A phenylalanine on the last helix of the target, a bacterial ABC transporter substrate-binding protein, offers its ring to the binder amid a mix of greasy and charged neighbours. Here a 69-residue minibinder was altered by a script, one trial at a time, and each variant was compared with the running best. All structures and binding effects are computed, and only experiments could confirm them.

Target sequence: MRTFVDQLDRELTIENPPKRIVSLVPSQTELLVDLQLENAICGVTKFCVHPPDLKKQKQVVGGTKQVNADKIAELGPDIILCNKEENTPEIVYELEKIAPVHVSDIKTIDDSLELIREYGEIFETREKASEIVRDIDDQRKDFLKFMEGKPE

Starting binder: MSEEEIRKIAREIVEEIIEEMGLKGKLDLEEIADEYEERFLDKVFQPSYKDIKRFLKELYKVAKEILEG

In silico complex, binder last:
Amino acid sequence: MRTFVDQLDRELTIENPPKRIVSLVPSQTELLVDLQLENAICGVTKFCVHPPDLKKQKQVVGGTKQVNADKIAELGPDIILCNKEENTPEIVYELEKIAPVHVSDIKTIDDSLELIREYGEIFETREKASEIVRDIDDQRKDFLKFMEGKPE
Amino acid sequence: MSEEEIRKIAREIVEEIIEEMGLKGKLDLEEIADEYEERFLDKVFQPSYKDIKRFLKELYKVAKEILEG
Repeated sequence: MRTFVDQLDRELTIENPPKRIVSLVPSQTELLVDLQLENAICGVTKFCVHPPDLKKQKQVVGGTKQVNADKIAELGPDIILCNKEENTPEIVYELEKIAPVHVSDIKTIDDSLELIREYGEIFETREKASEIVRDIDDQRKDFLKFMEGKPE
Repeated sequence: MSEEEIRKIAREIVEEIIEEMGLKGKLDLEEIADEYEERFLDKVFQPSYKDIKRFLKELYKVAKEILEG
């Protein structure tokens, strides 16, 4: 049994690496695919546009500020992924009755990197997550080094 | 977001920061680091990690283009 703390300081307990993911946030769905977790995704929203055909392959369980909790429950997820700005506290309460819920809150690039690392821990994709984080960090460093090296 | 949209935003941010450097003398490196990230996230709602990567790449290209000629 493993305990994680999401970006709203909410606790969630996960017994095994999740294998049935419902992702309610398009940007996080894209991240999951690039973490090589596409086969574990069972539900997405209609706003999932990357990769282009994913929503044709997975169950669509919601739209803008609403989700189909009964449809989500039927999918049997072992984790549900949300975001503070896209999913209301009322929706999160409903979904917690079905499975552990992780809520992201991205206000800085560091928050995005934290999320990527946290998914690496939760889904045991640490090597790929670290590669993505390192790539972003390297680009940040390259820009700052360029600006530092600019004389007059 | 498209690469074109991200490139436009990156150019806006670089131009804004350069203008502020000219009006207030020089911004220090730490301020520049904080400013471009904050401005990007103010202009783009819920960017994906790929949007962030593209932004950083375009930011570097635009800054180099403007500052080196």

In the starting model, the binder's second and third helices lay against the target, with Ile32, Tyr36, Leu59 and Tyr60 gathered around that ring, the target's Phe143. The loop between these helices reached toward the target's Asn83 and Glu85. All changes below are to the binder.

## Trial 1: positions 29 and 52

Leu29→Asp with Ile52→Leu ranked worse than the starting design and was dropped. Leu29 had rested against the target's Met147 and Glu148. The aspartate lost Met147 and brought a negative charge close to Glu148, a plausible source of repulsion. Leu52 kept the contact with the target's Ile109, while the binder's Phe45 lost its contact with Glu85. The aspartate is the likelier cause, though it was not tested alone.

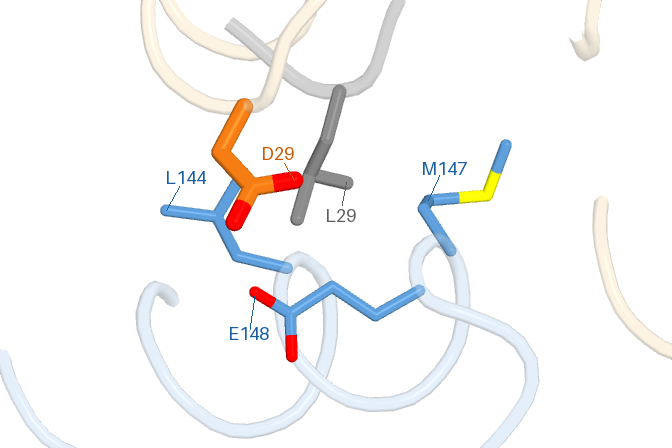
Leu29→Asp beside the target's Leu144, Met147 and Glu148, with the old side chain in gray, the new one in orange and target residues in blue. Each close-up shows one of several predicted models, with close polar atoms joined by dashes; the discussion ignores those that don't recur across predictions.

## Trial 2: positions 46 and 68

Gln46→Asn and Glu68→Tyr left the ranking about level, and neither was kept. The shorter amide at 46 traded a hydrogen bond with the target's Asn83 for one with Glu86. Tyr68 stayed against the target's Phe146 and also lay along Lys150, hydrogen-bonding to it. The added contact brought no net predicted gain.

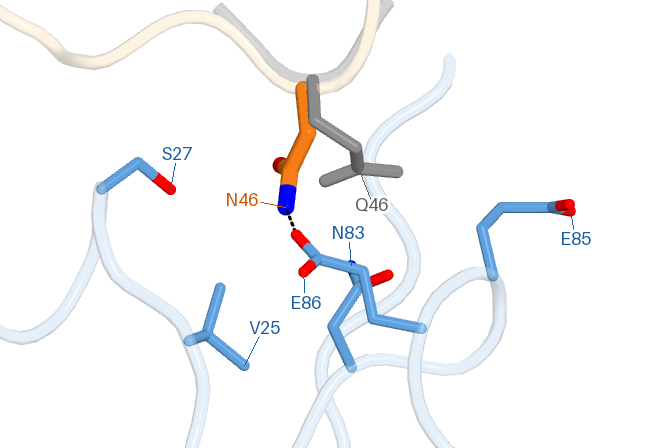
Gln46→Asn with the target's Asn83, Glu85 and Glu86.

## Trial 3: positions 53 and 60

Lys53→Phe plus Tyr60→Ile made no real difference in silico, so the starting design stayed. Phe53 gave up the lysine's salt bridge to the target's Asp135, lying instead across Asp135, Ile136 and Gln139. Ile60 kept the target's Phe143 but exchanged Phe146 for Asp142, and the binder's Lys57 settled against Gln139. New packing may have offset the lost charge pair.

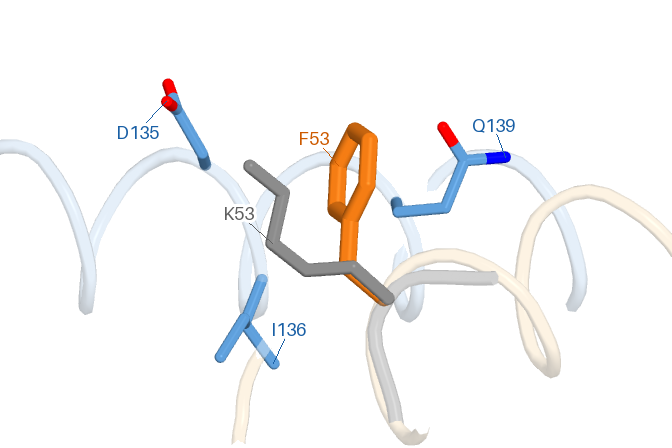
Lys53→Phe near the target's Asp135, Ile136 and Gln139.

## Trial 4: position 56

With Leu56→Met, the modelled interaction was essentially unchanged, and leucine was retained. Both side chains lay against the target's Gln139 and Arg140. Methionine is more flexible but similar in bulk, and it reached nothing new.

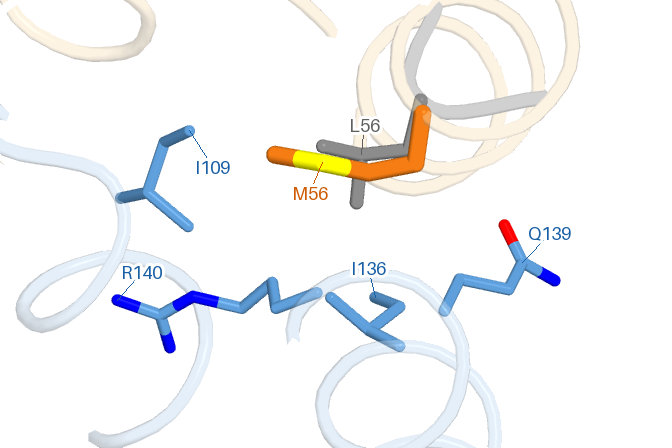
Leu56→Met among the target's Ile109, Ile136, Gln139 and Arg140.

## Trial 5: positions 48 and 49

Ser48→Arg together with Tyr49→Arg ranked far worse and was discarded. Ser48 had touched the target's Ser27, while Tyr49 had lain against the target's Leu31, Asp34 and Ile132 and hydrogen-bonded to Asp34. The variant could not be placed reliably, so its contacts are unknown. Arginine may suit the tyrosine's partly greasy niche poorly, or may be too large to replace the serine.

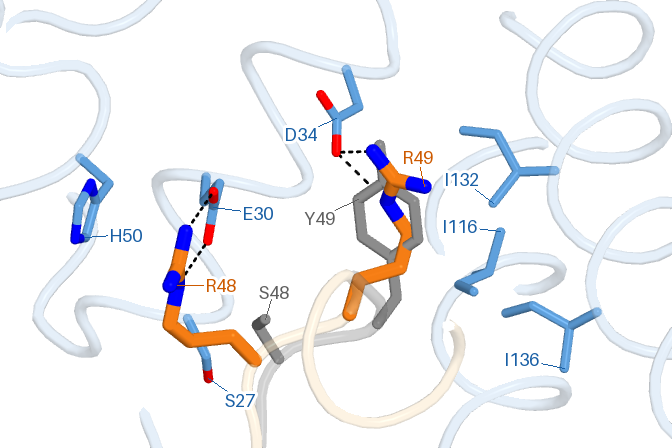
Ser48→Arg and Tyr49→Arg with the target's Ser27, Glu30, Asp34, Ile132 and Ile136.

## Trial 6: positions 50 and 52

A large predicted loss followed Lys50→Arg and Ile52→Pro, and the pair was set aside. Lys50 had formed salt bridges with the target's Glu30 and Asp34, and Ile52 had touched Ile109. No dependable binding arrangement emerged. Arginine preserves the charge, whereas proline lacks the backbone hydrogen a helix relies on, so distortion of the binder's third helix is a reasonable guess.

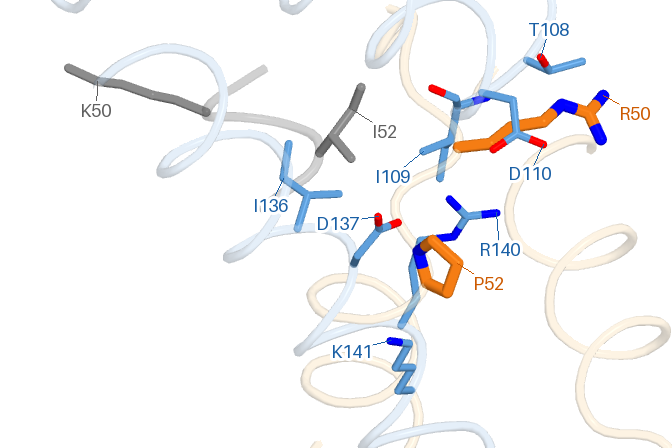
The Lys50→Arg, Ile52→Pro variant laid onto the earlier design's pose, with target residues including Thr108, Ile109, Ile136 and Arg140.

## Trial 7: positions 47 and 64

Pro47→Phe and Lys64→Arg ranked about the same as the running best and were not adopted. Either residue at 47 only grazed the target's Ser27, and either at 64 leaned on Phe146. Elsewhere, the binder's Val14 and Ile17 met the target's Phe143, and Ile17 also met Met147. Meanwhile Tyr36 left Phe143, Gln46 lost its bond to Asn83, and Ser48 parted from the target's Ser27. These shifts apparently balanced out.

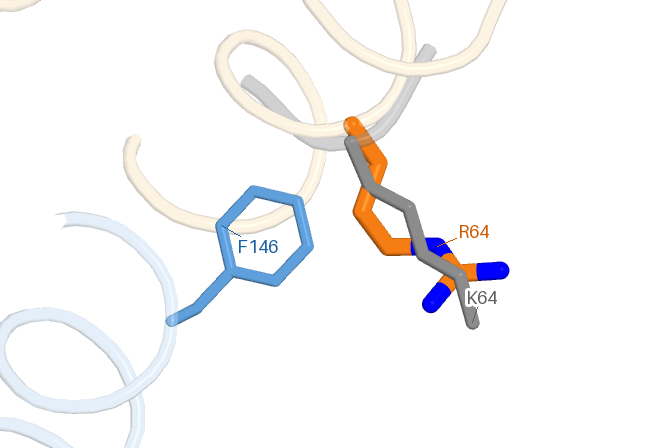
Lys64→Arg next to the target's Phe146.

## Trial 8: positions 41 and 60

Leu41→Tyr with Tyr60→Asp produced neither a predicted gain nor a loss, leaving the running best in place. Leu41 had touched only the target's Thr108. The tyrosine spread from Ile106 to Ile109 and hydrogen-bonded to Ser112 and the Thr108 backbone, while the binder's Glu37 and Leu56 made new contacts with Ile109. Asp60, however, all but lost the target's Phe143 and Phe146. A helpful change may have cancelled a harmful one, but the pairing cannot show that.

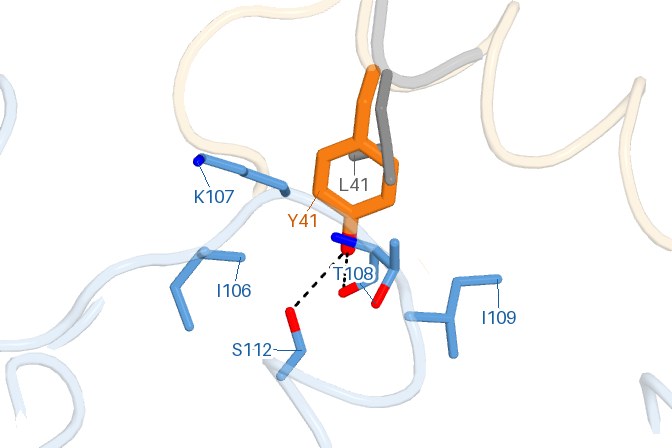
Leu41→Tyr along the target's Ile106, Lys107, Thr108, Ile109 and Ser112.

## Trial 9: positions 56 and 60

Leu56→Phe and Tyr60→His outperformed the starting design in silico and became the running best. Phe56 kept the target's Gln139 and Arg140 and extended to Ile109 and Ile136, suggesting that the ring filled hydrophobic space the leucine had left open. His60 remained against the target's Phe143 and Phe146 and added Asp142. The binder's Lys53 shifted its packing from Ile136 to Asp135. Either change, or both, could account for the gain.

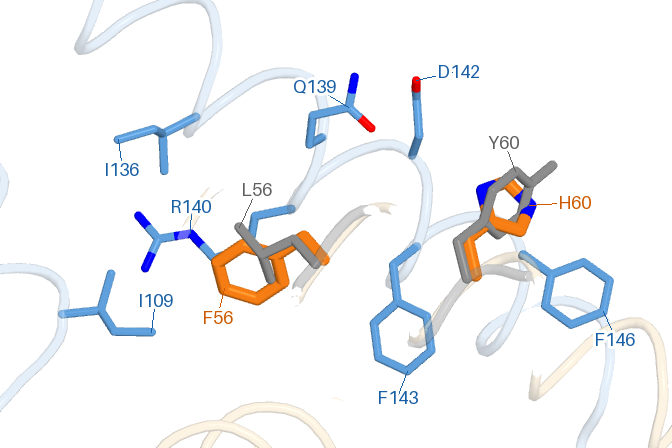
Leu56→Phe and Tyr60→His with the target's Ile109, Ile136, Gln139, Arg140, Asp142, Phe143 and Phe146.

## Trial 10: positions 29 and 52

The modelled interaction became much weaker with Leu29→Trp and Ile52→Lys, which were rejected. In the running best, Leu29 touched the target's Leu144 and Ile52 touched Ile109. The variant's placement was too uncertain to read contacts from. Tryptophan may have been too bulky, and lysine would bring a charge to a greasy contact, but their effects cannot be separated.

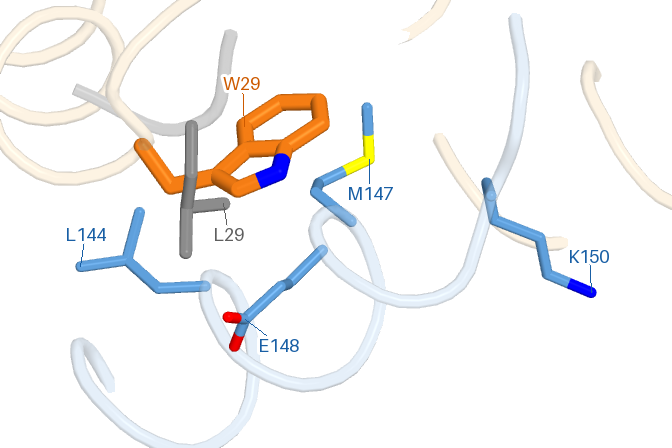
Leu29→Trp near the target's Leu144, Met147, Glu148 and Lys150.

## Trial 11: positions 56 and 57

Phe56→Ile with Lys57→Met underperformed in silico and was not carried forward. Ile56 held on to the target's Gln139 and Arg140 but no longer reached Ile109 or Ile136. Met57, like the lysine, only brushed Gln139, and the binder's Lys53 moved its packing back from Asp135 to Ile136. The lost reach of the ring is the simplest explanation.

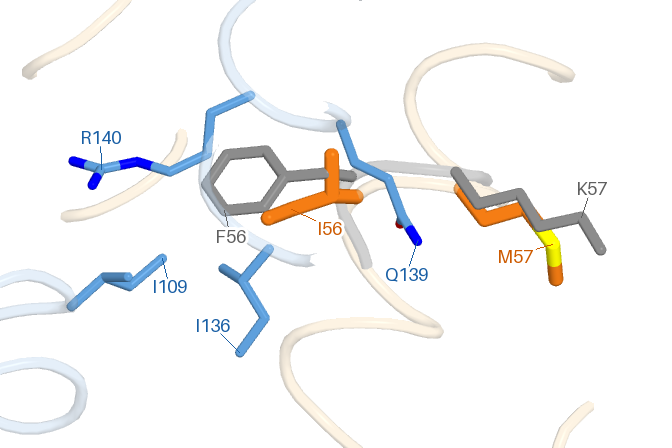
Phe56→Ile and Lys57→Met with the target's Ile109, Ile136, Gln139 and Arg140.

## Trial 12: positions 59 and 67

Leu59→His and Leu67→Arg are expected to reduce affinity sharply, and both leucines stayed. Leu59 had met the target's Phe143, and Leu67 had met Met147 and Lys150. The prediction gave no trustworthy complex. Both changes put polar groups on a hydrophobic face, and the arginine could also have been repelled by Lys150.

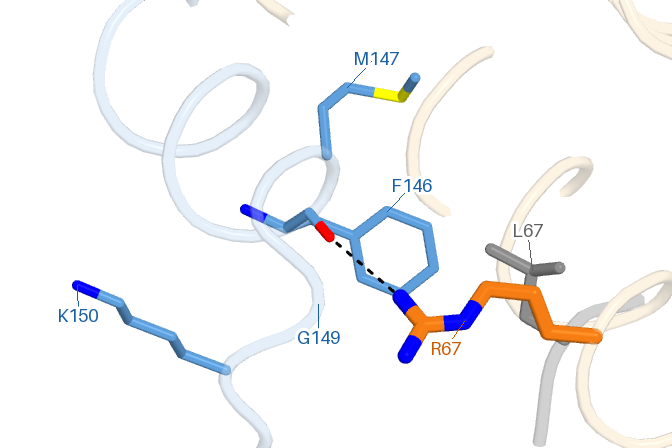
Leu67→Arg beside the target's Phe146, Met147, Gly149 and Lys150.

## Trial 13: position 57

Lys57→Ile gave a predicted gain and joined Phe56 and His60 in the running best. Where the lysine had only skimmed the target's Gln139, isoleucine sat firmly against it. As the sole change, it earns the credit. Its compact, branched shape may suit this spot better than a long flexible chain, which would fit methionine's scant contact here earlier.

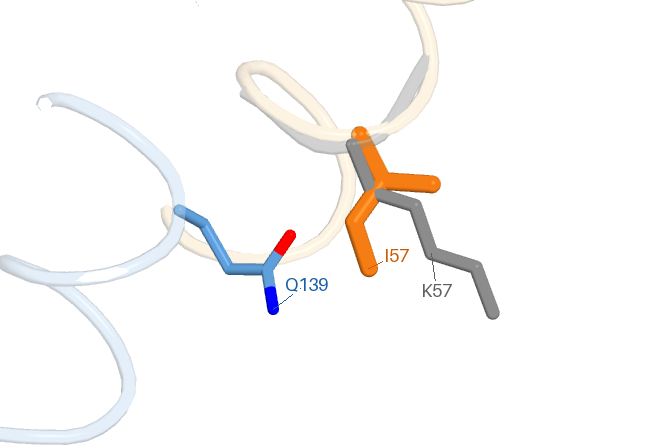
Lys57→Ile beside the target's Gln139.

## Trial 14: positions 45 and 56

Phe45→Arg combined with Phe56→Ala ranked far worse, so neither was kept. Arg45 turned a packing contact with the target's Glu86 into a salt bridge, which looks favorable in itself. Ala56, though, touched only Gln139, giving up the target's Ile109, Ile136 and Arg140. Together with the isoleucine variant, this suggests that position 56 needs bulk, although the arginine may share the blame.

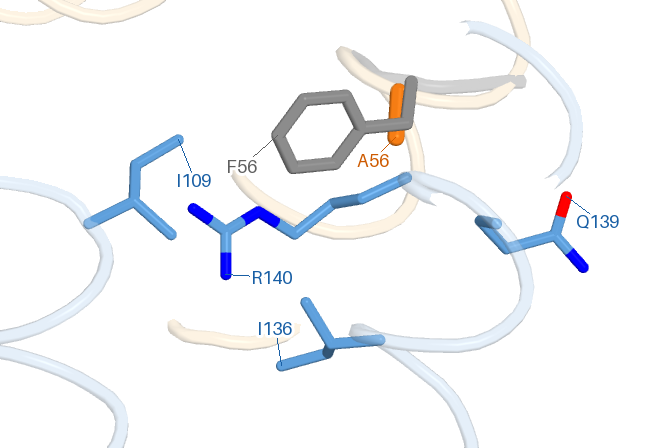
Phe56→Ala with the target's Ile109, Ile136, Gln139 and Arg140.

## Trial 15: position 49

Tyr49→Asn weakened the modelled interaction, and the tyrosine was retained. Asparagine still hydrogen-bonded to the target's Asp34 and touched Ile132, but it lost the target's Leu31 and Ile136. The binder's Ile52 picked up Ile136, while Lys50 lost its salt bridge to the target's Glu30. The hydrogen bond alone seems insufficient without the ring's packing.

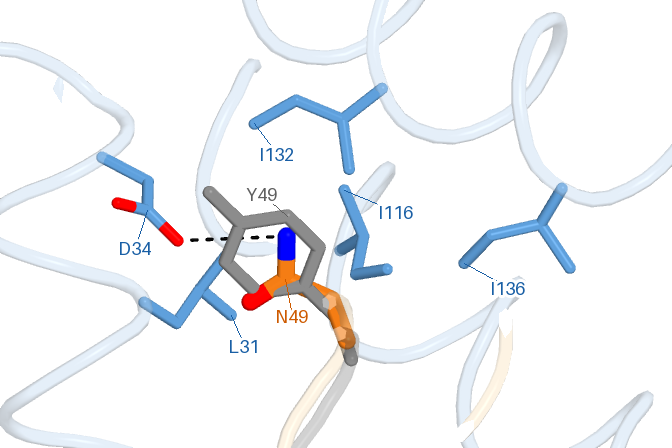
Tyr49→Asn among the target's Leu31, Asp34, Ile116, Ile132 and Ile136.

## Trial 16: positions 46 and 49

Gln46→Tyr and Tyr49→Phe underperformed by a wide margin in silico and were dropped. Gln46 had hydrogen-bonded to the target's Asn83 and touched Glu86. Tyr46 instead lay against the target's Val25, Gln28, Asn83 and Ile106, bonding to Gln28 and Ser104. Phe49, lacking a hydroxyl, kept the target's Leu31 but left Asp34, Ile132 and Ile136 for Ser112 and Ile116. The binder's Lys50 again lost the target's Glu30. Plenty of new contacts did not compensate, perhaps because this region had been pulled out of position.

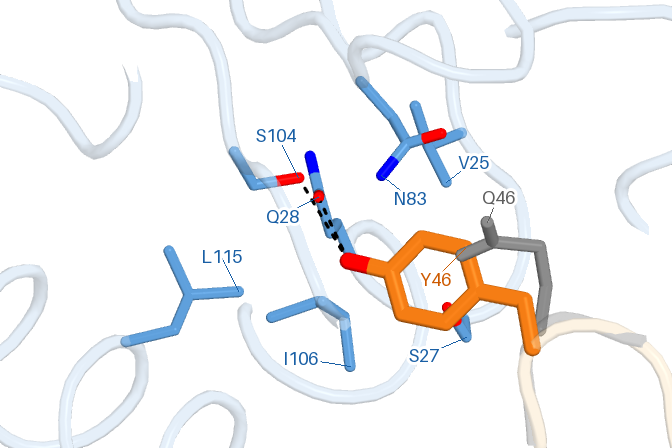
Gln46→Tyr with the target's Val25, Gln28, Asn83, Ser104 and Ile106.

## Trial 17: positions 41 and 45

Leu41→Lys with Phe45→His ranked better, and both entered the running best. His45 hydrogen-bonded to the target's Glu86, a more natural partnership with a carboxylate than phenylalanine could offer. Lys41 gave up the leucine's contacts with Thr108 and Ile109 and hardly reached the target's Lys107. Farther away, the binder's Met21 met the target's Lys150 and Pro151, and Lys26 also met Pro151. Yet Ala33 left Leu144, and the salt bridges from the binder's Glu37 to Arg140 and Glu68 to Lys150 disappeared. These mixed shifts do not clearly explain the gain.

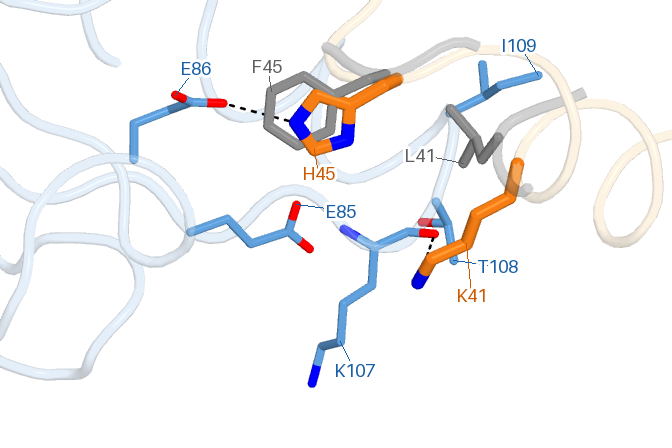
Leu41→Lys and Phe45→His with the target's Glu85, Glu86, Lys107, Thr108 and Ile109.

## Trial 18: position 29

Leu29→Ala brought a predicted loss and was not kept. Leucine had rested on the target's Leu144 and Glu148, which alanine scarcely reached. The binder's Met21 and Lys26 also lost their contacts around the target's Pro151, although Glu68 regained its salt bridge with Lys150. In this setting, the leucine appears to have helped seat that end of the binder.

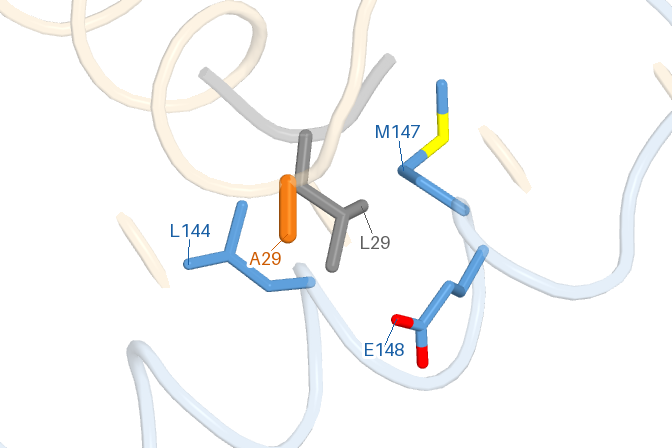
Leu29→Ala near the target's Leu144, Met147 and Glu148.

## Trial 19: positions 29 and 30

Leu29→Ala accompanied by Glu30→Lys ranked level with the running best and did not replace it. This time Ala29 touched the target's Glu148 and made a backbone hydrogen bond with it. The binder's Ile32 took over the contact with Leu144, and Glu68 again paired with Lys150. Neither residue at binder position 30 made a lasting target contact, so the lysine seems to have offset the alanine's cost indirectly, in a way the contacts leave unclear.

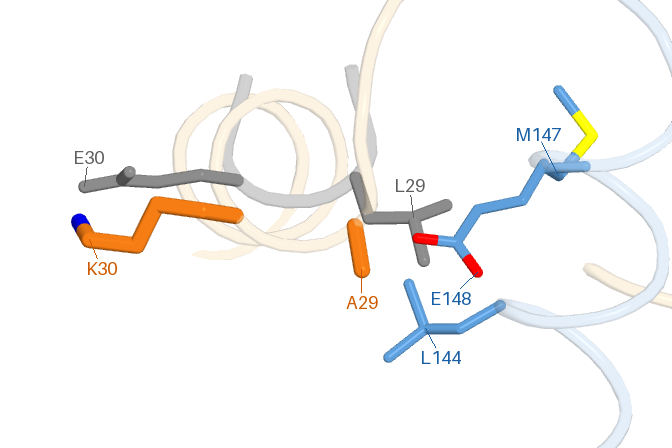
Leu29→Ala and Glu30→Lys with the target's Leu144, Met147 and Glu148.

## What this target wants

The best design overall came from trial 17 and carried Leu41→Lys, Phe45→His, Leu56→Phe, Lys57→Ile and Tyr60→His. It ranked far better than the start, and its interface was predicted with confidence.

Final binder: MSEEEIRKIAREIVEEIIEEMGLKGKLDLEEIADEYEERFKDKVHQPSYKDIKRFFIELHKVAKEILEG

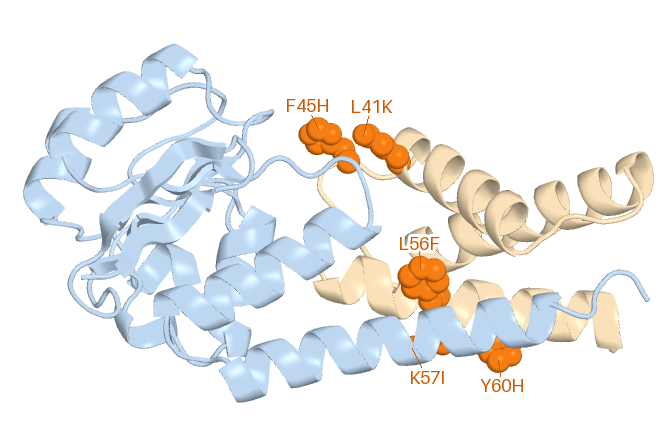
The final complex, with the target in pale blue, the binder in pale orange and side chains that differ from the start as orange spheres.

The predictions favor a binder whose third helix carries much of the interface. Position 56 does best with a large aromatic side chain spanning the target's Ile109, Ile136, Gln139 and Arg140, and position 57 with isoleucine against Gln139. At 49 they favor tyrosine, which combines hydrophobic packing with a hydrogen bond to the target's Asp34, next to a lysine at 50 that pairs with the target's Glu30 and Asp34.

Hydrophobic residues at binder positions 52, 59 and 67 appear to suit the target's Ile109, Phe143 and Met147, though that evidence comes from paired changes. Leucine is the safest choice at 29, where alanine broke even only alongside Lys30. Histidines at 45, facing the target's Glu86, and at 60, facing Phe143 and Phe146, both arrived in improving pairs, but position 60 also accepted quite different residues without a net loss.

The predictions argue against shrinking position 56, removing the ring or hydroxyl at 49, placing an acid beside the target's Glu148, putting proline within the third helix, and adding charge to the greasy contacts. Extra contacts alone were no guarantee of a predicted gain, especially when established ones were lost along the way.